User: The target is a toxin from Thermococcus, possibly one domain of a longer protein, and the binder is a nanobody.
Target: MNPYQLMKLIHSKNVEFIETVHFQNRLAGRDIPHDWIRRVFTNPQGIVGIIQQDEIGEKFLLYYSLDGDKDLVIVVKARQFKSKVRLTLITAYLQEKRRRMREDGK
Starting nanobody: QVQLVESGGGSVQPGGSLRLSCVVSGYTSGLSEVGWFRQVPGKGLEWVSGINLSGGSTYYADSVKGRFTISQDNAKNTVYLQMNSLKPEDTAMYYCAAIKLPSSSKLVEFYWGKGTQVTVSS

Predicted structure:
Amino acid sequence: MNPYQLMKLIHSKNVEFIETVHFQNRLAGRDIPHDWIRRVFTNPQGIVGIIQQDEIGEKFLLYYSLDGDKDLVIVVKARQFKSKVRLTLITAYLQEKRRRMREDGK
Amino acid sequence: QVQLVESGGGSVQPGGSLRLSCVVSGYTSGLSEVGWFRQVPGKGLEWVSGINLSGGSTYYADSVKGRFTISQDNAKNTVYLQMNSLKPEDTAMYYCAAIKLPSSSKLVEFYWGKGTQVTVSS
Repeated sequence: MNPYQLMKLIHSKNVEFIETVHFQNRLAGRDIPHDWIRRVFTNPQGIVGIIQQDEIGEKFLLYYSLDGDKDLVIVVKARQFKSKVRLTLITAYLQEKRRRMREDGK
Repeated sequence: QVQLVESGGGSVQPGGSLRLSCVVSGYTSGLSEVGWFRQVPGKGLEWVSGINLSGGSTYYADSVKGRFTISQDNAKNTVYLQMNSLKPEDTAMYYCAAIKLPSSSKLVEFYWGKGTQVTVSS
């Protein structure tokens, strides 16, 4: 799966999400409200970028633009079946927007 | 940053036509595709149409083929969506979106406009 295919599935709501207790514990340790995770997938227009981390298209970073100077970055494992994708939420963290804007000057 | 500004929405009777415009500005190096999505309140976004900026290839969802035409004017940095034979089910907020492919990073970037409302009712 490539980033463009993943975005289409997320926007058409052809997505099944898996959250583990481990993922929730990581959010709490980083002061990330769980509501922000729900907002990403209920209002996916805030997803401004995707990195494919692996060659086979199973691991992705989703960059969600927050108000201010931060992105919410969500690490997911994706498994496609038929016309849907199952996303296992691995971890999430905040990152400065300028890290993704470096070479484009914006 | 890339900025996308839509215009041309409005109200029209069934069978009517509208032309949406998406003006693309800012740092546009690396843009590969511009397209349109639409959303009915309470539902997910539906992809409508896209145009590849380098080759000019056009793509359409089955629900709009033969009725909608996407085009570009490179001199004006504008992408158009001509919508003919409009139906009540075409009523939605229409968003322009753009895809920037990576140059030195692996990041595929997506940019969105704020939307323009299209209402088709008798």
Structures and outcomes here are computed, not measured: each effect comes from comparing how a structure prediction model rates the interfaces.
The first trial changes CDR3 twice, L to D at position 107 and V to I at position 108. Is this pair something I'd regret ordering, binding-wise?

Advisor: Probably; binding is predicted to get worse, so the starting design remains the parent sequence, meaning the best so far. Numbering is sequential along each chain. Neither version docks in a way the model trusts, so no contacts can explain the drop. Trading greasy L107 for a negative charge may hurt, but the two substitutions can't be separated here.

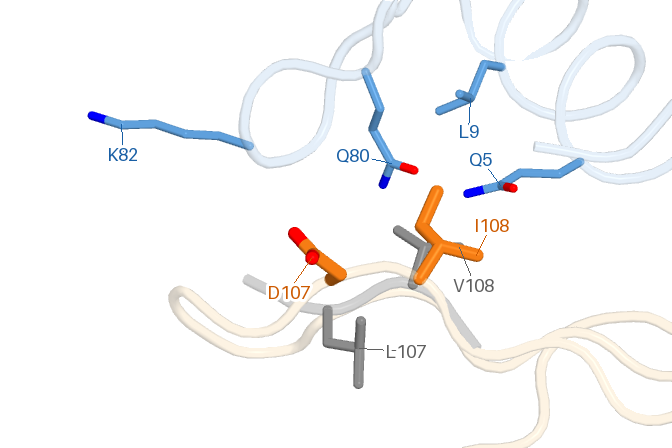
L107D and V108I in close-up, old side chains gray, new ones orange, and target residues Q5, L9, Q80 and K82 blue. These views use one predicted model apiece and draw its polar contacts as dashes; the discussion ignores those that don't recur across predictions.

User: Now S to Y at position 32 in CDR1, with V to L at position 108 in CDR3. Is that likely to make the binder stickier toward the target?

Advisor: No, it is likely less sticky, by prediction, and the parent sequence stands. Y32 adds an aromatic ring and L108 a slightly larger greasy chain, yet neither residue gains a reliable contact, before or after. The cause stays open, as does each substitution's share.

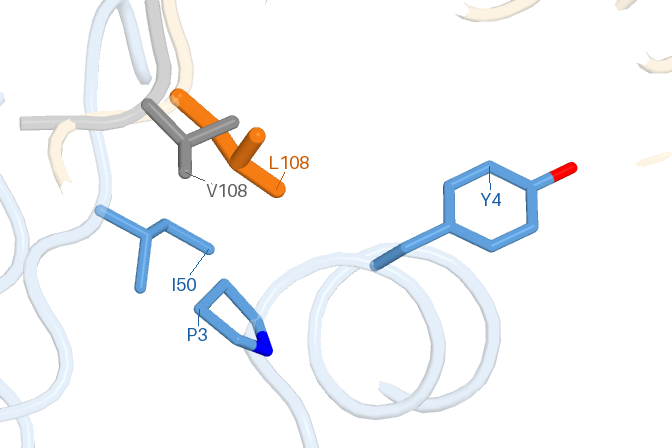
V108L in close-up, with target residues P3, Y4 and I50.

User: Take K to M at position 106 in CDR3. Classify its effect on binding to the target as increased, decreased, or unchanged.

Advisor: Decreased, according to the model, so K106 stays. The swap keeps a long, flexible chain but removes its positive charge, which may matter. With no dependable docking for either version, that is only a guess.

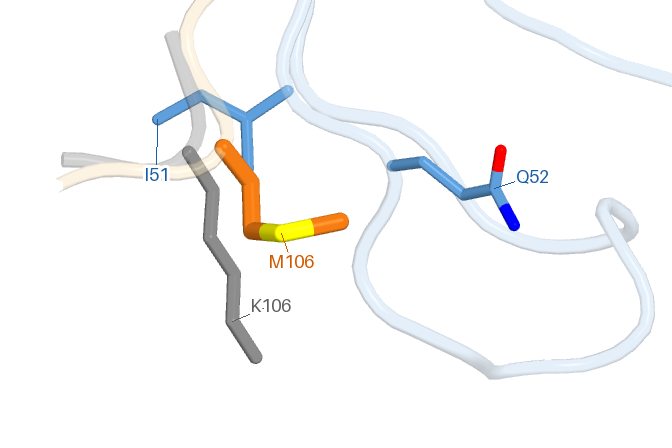
K106M in close-up, with target residues I51 and Q52.

User: Would V to I at position 108, on its own, be a step backward for this binder?

Advisor: Yes, predicted binding worsens, and V108 is retained. Isoleucine is just one carbon larger than valine and equally greasy. The extra bulk may be unwelcome, though without a settled pose the contacts can't confirm it.

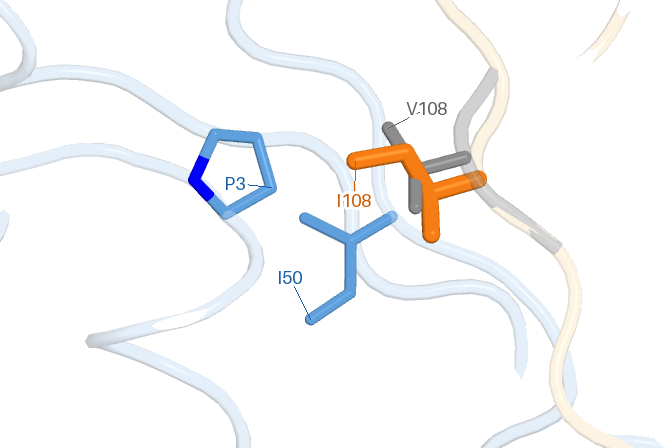
V108I alone in close-up, with target residues P3 and I50.

User: Suppose V108I is joined by Y to W at position 27 in CDR1. Would that variant bind the target weaker than the parent sequence, or stronger?

Advisor: Weaker, most likely, as modelled, so neither substitution is kept. V108I already lowers the prediction alone, so this result says little about W27. No trustworthy contact appears at either position.

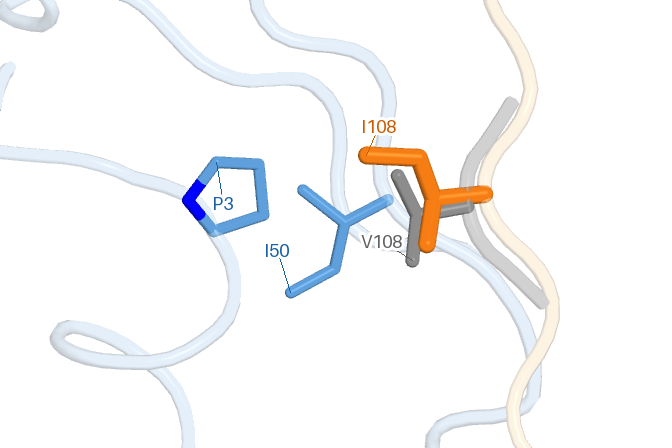
V108I, from the trial that also carries Y27W, in close-up with target residues P3 and I50.

User: What about V to T at position 108? Is it an upgrade over the parent sequence for binding?

Advisor: Yes, it's a predicted upgrade, and it becomes the new parent sequence. The model now has a usable pose: T108 rests against the target's P3, and its backbone hydrogen-bonds with the backbone of I50. Threonine is about valine's size but carries a hydroxyl, so a small, more polar side chain may suit this spot.

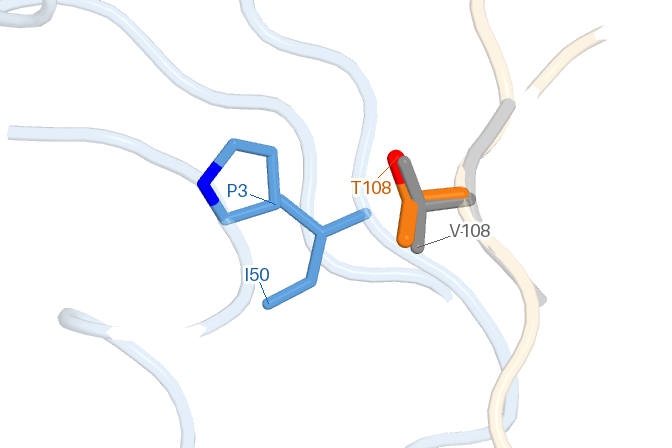
V108T in close-up, with target residues P3 and I50.

User: Back to position 106, this time K to F. Is it something I'd regret ordering, binding-wise?

Advisor: Probably; binding is expected to get worse, and the parent sequence keeps K106. That lysine lies along the target's I51, whereas F106 only grazes I50, I51 and Q52. A new backbone hydrogen bond between the binder's L45 and the target's S12 doesn't compensate. Like K106M, this substitution removes the positive charge, which may be part of the problem.

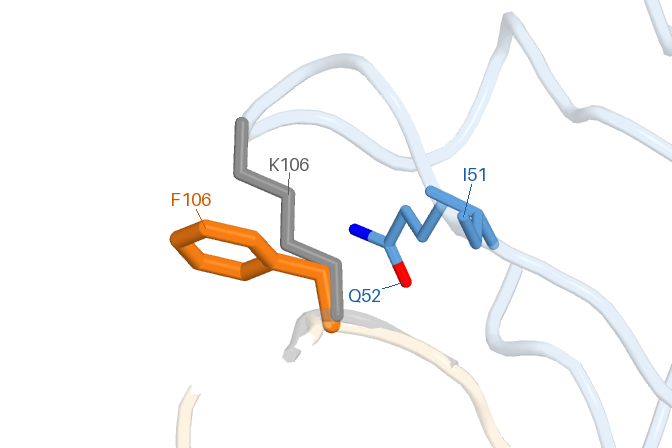
K106F in close-up, with target residues I51 and Q52.

User: Is S to R at position 104 in CDR3 likely to make the binder stickier toward the target?

Advisor: No, predicted stickiness is likely unchanged, and S104 stays in the parent sequence. S104 has a slight contact with the target's E103; R104 touches both E103 and the target's K106, just as lightly. Attraction to the glutamate may be offset by repulsion from the lysine. The binder's Y27 also loses its contact with that lysine.

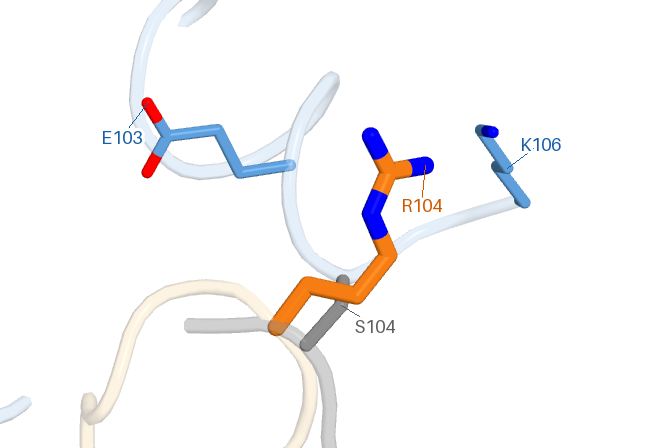
S104R in close-up, with target residues E103 and K106.

User: Classify the effect of L to G at position 107 in CDR3 on binding to the target: increased, decreased, or unchanged?

Advisor: Decreased, by a large predicted margin, so L107 stays. Its side chain packs against the target's G49, I50, I51, Y63 and R100. Glycine has no side chain to replace that greasy surface, which probably explains why the confident docking disappears.

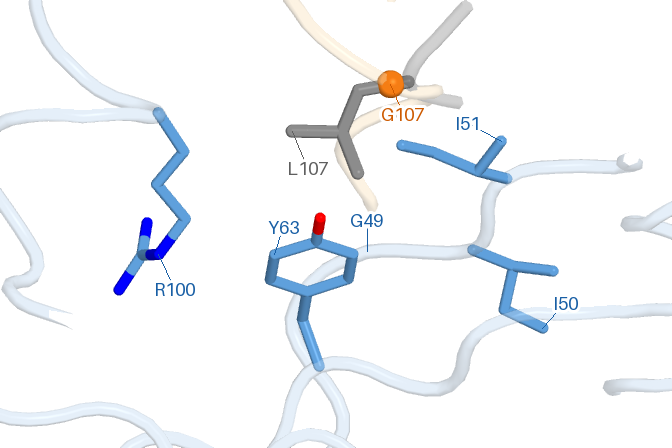
L107G laid onto the earlier design's pose, with target residues G49, I50, I51, Y63 and R100.

User: Two more CDR3 changes come together: S to Y at position 103 and F to L at position 110. Would they be a step backward for this binder?

Advisor: Yes, modelled binding worsens greatly, and the parent sequence is untouched. S103 hydrogen-bonds to the target's E103. F110 covers P3, Y4, M7, V48, G49 and I50, and pairs with V48 through the backbone. All of that is lost with the reliable pose. Leucine lacks phenylalanine's aromatic ring, but this trial can't say which substitution does the damage.

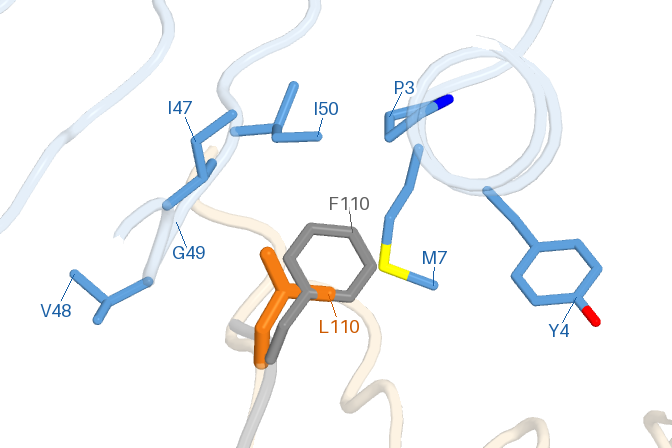
F110L in close-up, with target residues P3, Y4, M7, I47, V48, G49 and I50.

User: Consider Y to W at position 27 in CDR1 together with S to D at position 105 in CDR3. Would this variant bind the target weaker than the parent sequence, or stronger?

Advisor: Much weaker, most likely, on the model's ranking, so both originals stay. Y27 sits against the target's K106, and S105 hydrogen-bonds to the target's E103. Neither contact survives with confidence. Placing a negative D105 near a negative glutamate may cause repulsion, though W27's contribution is unresolved.

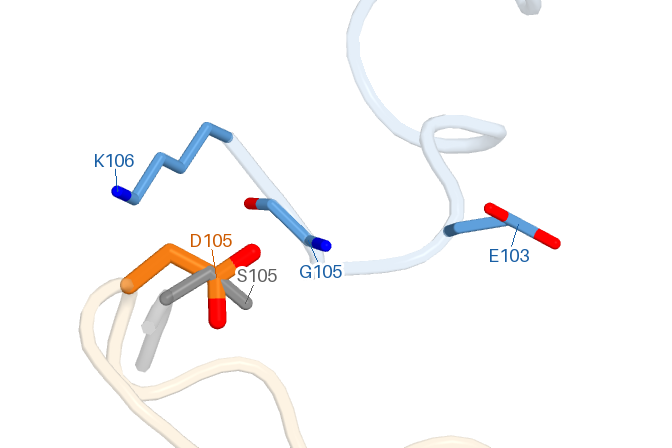
S105D in close-up, with target residues E103, G105 and K106.

User: Is P to Y at position 102 in CDR3 an upgrade over the parent sequence for binding?

Advisor: Yes, it's a predicted upgrade, and Y102 is carried forward. P102 has no lasting contact; Y102 lightly touches the target's D104. Elsewhere, the binder's E109 gains a salt bridge with the target's R100, while Y27, K106 and L107 of the binder each lose a contact. The new pairing of opposite charges may outweigh those losses.

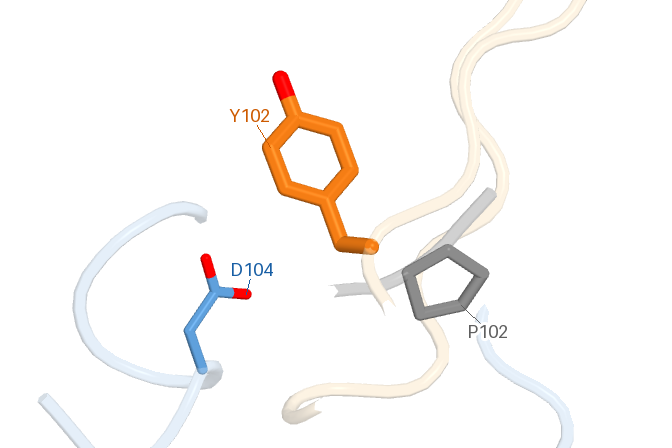
P102Y in close-up, with target residue D104.

User: Next is F to V at position 110 in CDR3, by itself. Is it something I'd regret ordering, binding-wise?

Advisor: Probably; the prediction gets far worse, and F110 remains in the parent sequence. F110 packs on the target's M7, G49 and I50 and shares a backbone hydrogen bond with V48. With V110, no dependable pose is left. Valine is much smaller, so in this context it may leave too little greasy contact.

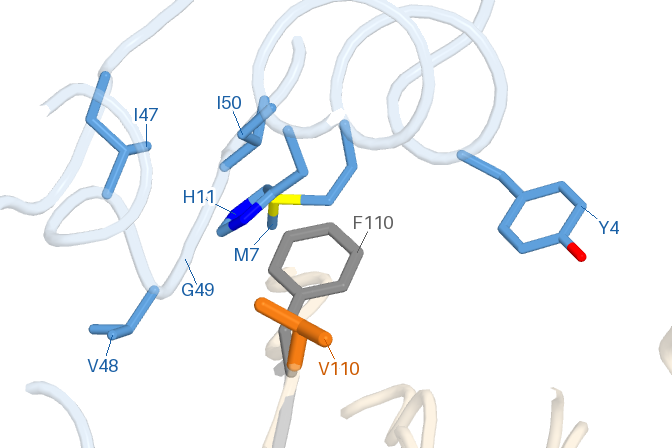
F110V in close-up, with target residues Y4, M7, H11, I47, V48, G49 and I50.

User: Now F110V is paired with I to F at position 99, also in CDR3. Is the combination likely to make the binder stickier toward the target?

Advisor: Yes, likely much stickier, as predicted, and the pair enters the parent sequence. I99 touches only the target's Y4; F99 reaches Y4 and M7. V110 keeps the backbone bond with V48 and packs on V48 and I50. The pose also shifts, bringing the binder's F37 against H11 and L45 against P44. F110V alone does badly, so the gain depends on having F99 too; its larger aromatic side chain may make up for the bulk lost at 110. I99F alone is untested.

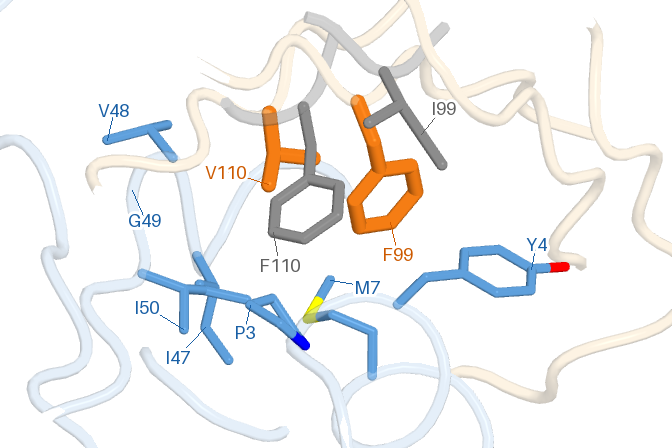
I99F and F110V in close-up, with target residues P3, Y4, M7, I47, V48, G49 and I50.

User: Take T to P at position 108. Classify its effect on binding to the target as increased, decreased, or unchanged.

Advisor: Decreased, and by a lot in the model's view; T108 stays. It packs on the target's P3 and joins backbones with I50, but P108 has no trusted placement. Proline's ring restricts the backbone and removes its N–H, so it is probably a poor fit where a backbone hydrogen bond matters.

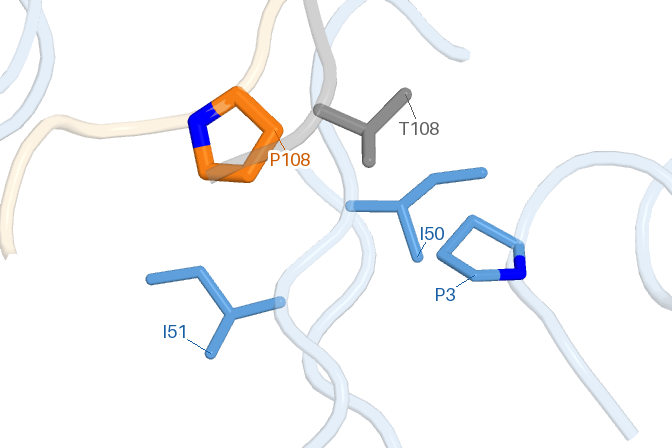
T108P laid onto the earlier design's pose, with target residues P3, I50 and I51.

User: Would I to V at position 51 in CDR2, combined with F to Y at position 99 in CDR3, be a step backward for this binder?

Advisor: Yes, predicted binding worsens sharply, and the parent sequence keeps I51 and F99. I51 only skims the target's Y4, and V51 loses even that. F99 sits on Y4 and M7; Y99 moves to M7 and K8. The binder's W47 also loses its hydrogen bond to Y4, and a new salt bridge from E33 to K8 doesn't rescue the result. Tyrosine's added hydroxyl may suit this greasy contact less well, but the two substitutions aren't separated.

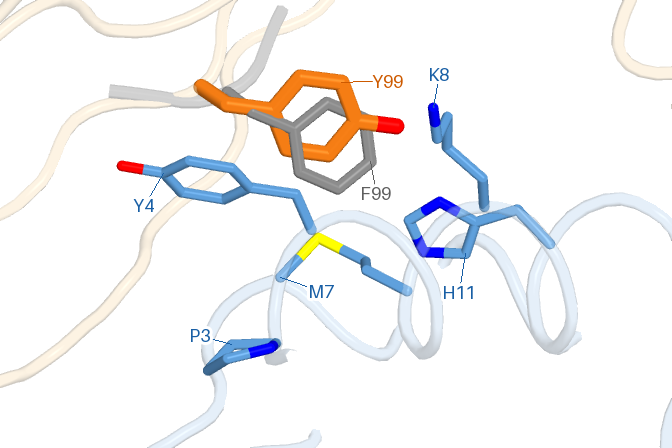
F99Y in close-up, with target residues P3, Y4, M7, K8 and H11.

User: Position 110 again, V to L. Would this variant bind the target weaker than the parent sequence, or stronger?

Advisor: Much weaker, most likely, by the model's estimate, so V110 stays. The contacts don't explain this: L110 keeps the backbone bond with V48 and the packing on V48 and I50, and even adds M7. Leucine's extra size may carry a cost that the contact pattern doesn't show.

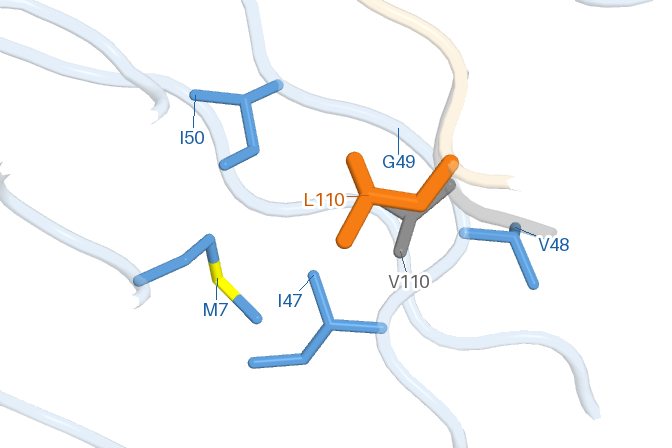
V110L in close-up, with target residues M7, I47, V48, G49 and I50.

User: Is T to R at position 108 an upgrade over the parent sequence for binding?

Advisor: No, it's a large predicted downgrade, and T108 is retained. Its contacts with the target's P3 and I50 give way to no credible pose. Arginine is long and charged, probably a poor match for a place that accepts a small threonine.

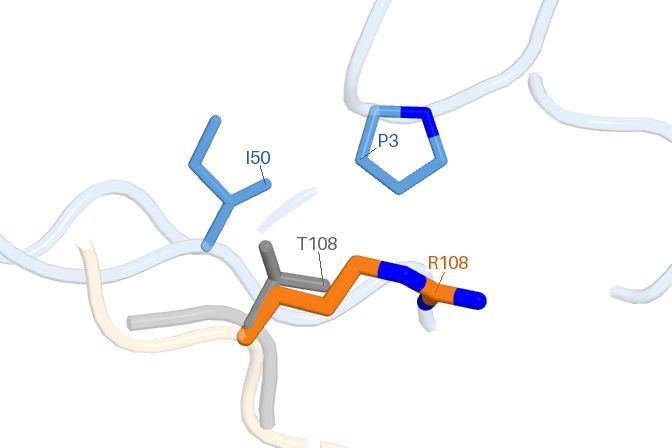
T108R in close-up, with target residues P3 and I50.

User: Which sequence comes out best overall, and what does its interface look like?

Advisor: The best is the parent sequence left after that trial, carrying I99F, P102Y, V108T and F110V. It is predicted to bind far better than the start, with a confident interface.
Final nanobody: QVQLVESGGGSVQPGGSLRLSCVVSGYTSGLSEVGWFRQVPGKGLEWVSGINLSGGSTYYADSVKGRFTISQDNAKNTVYLQMNSLKPEDTAMYYCAAFKLYSSSKLTEVYWGKGTQVTVSS

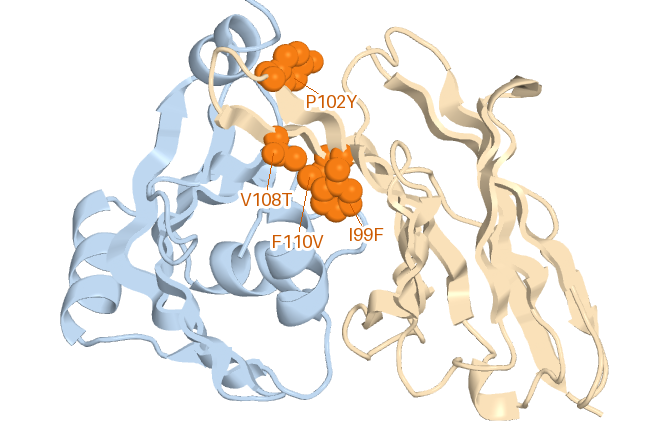
The whole final complex, target pale blue and binder pale orange, with the substituted side chains as orange spheres.

User: So what does this target want from a binder?

Advisor: The predictions favor a CDR3 that lines the target's strand from V48 to I51 and also reaches its helix residues P3, Y4 and M7. Position 107 needs a greasy side chain: L107 packs on G49, I51 and R100, and glycine there fails badly. Position 108 favors small, polar threonine, which touches P3 and pairs with I50's backbone; avoid V, I, P and R, and probably L, which was tried only alongside another change.

Positions 99 and 110 should be chosen together. F99 on Y4 and M7 works with V110 on V48 and I50, while V110 beside I99 does not, nor does L110 beside F99. Tyrosine at 99 looks risky, though it was tested only with I51V.

Around the edge, E109 offers a negative charge to the target's R100, and Y102 packs on D104. Keeping K106 is favored over M or F. Extra negative charge near the target's E103 is a doubtful choice, since S105D failed only in company with Y27W.

The framework contributes as well: F37, L45 and W47 meet H11, W47 also hydrogen-bonds to Y4, and W112 covers M7, P44 and Q45. These residues were never varied, so preserving them is a sensible precaution rather than a tested rule.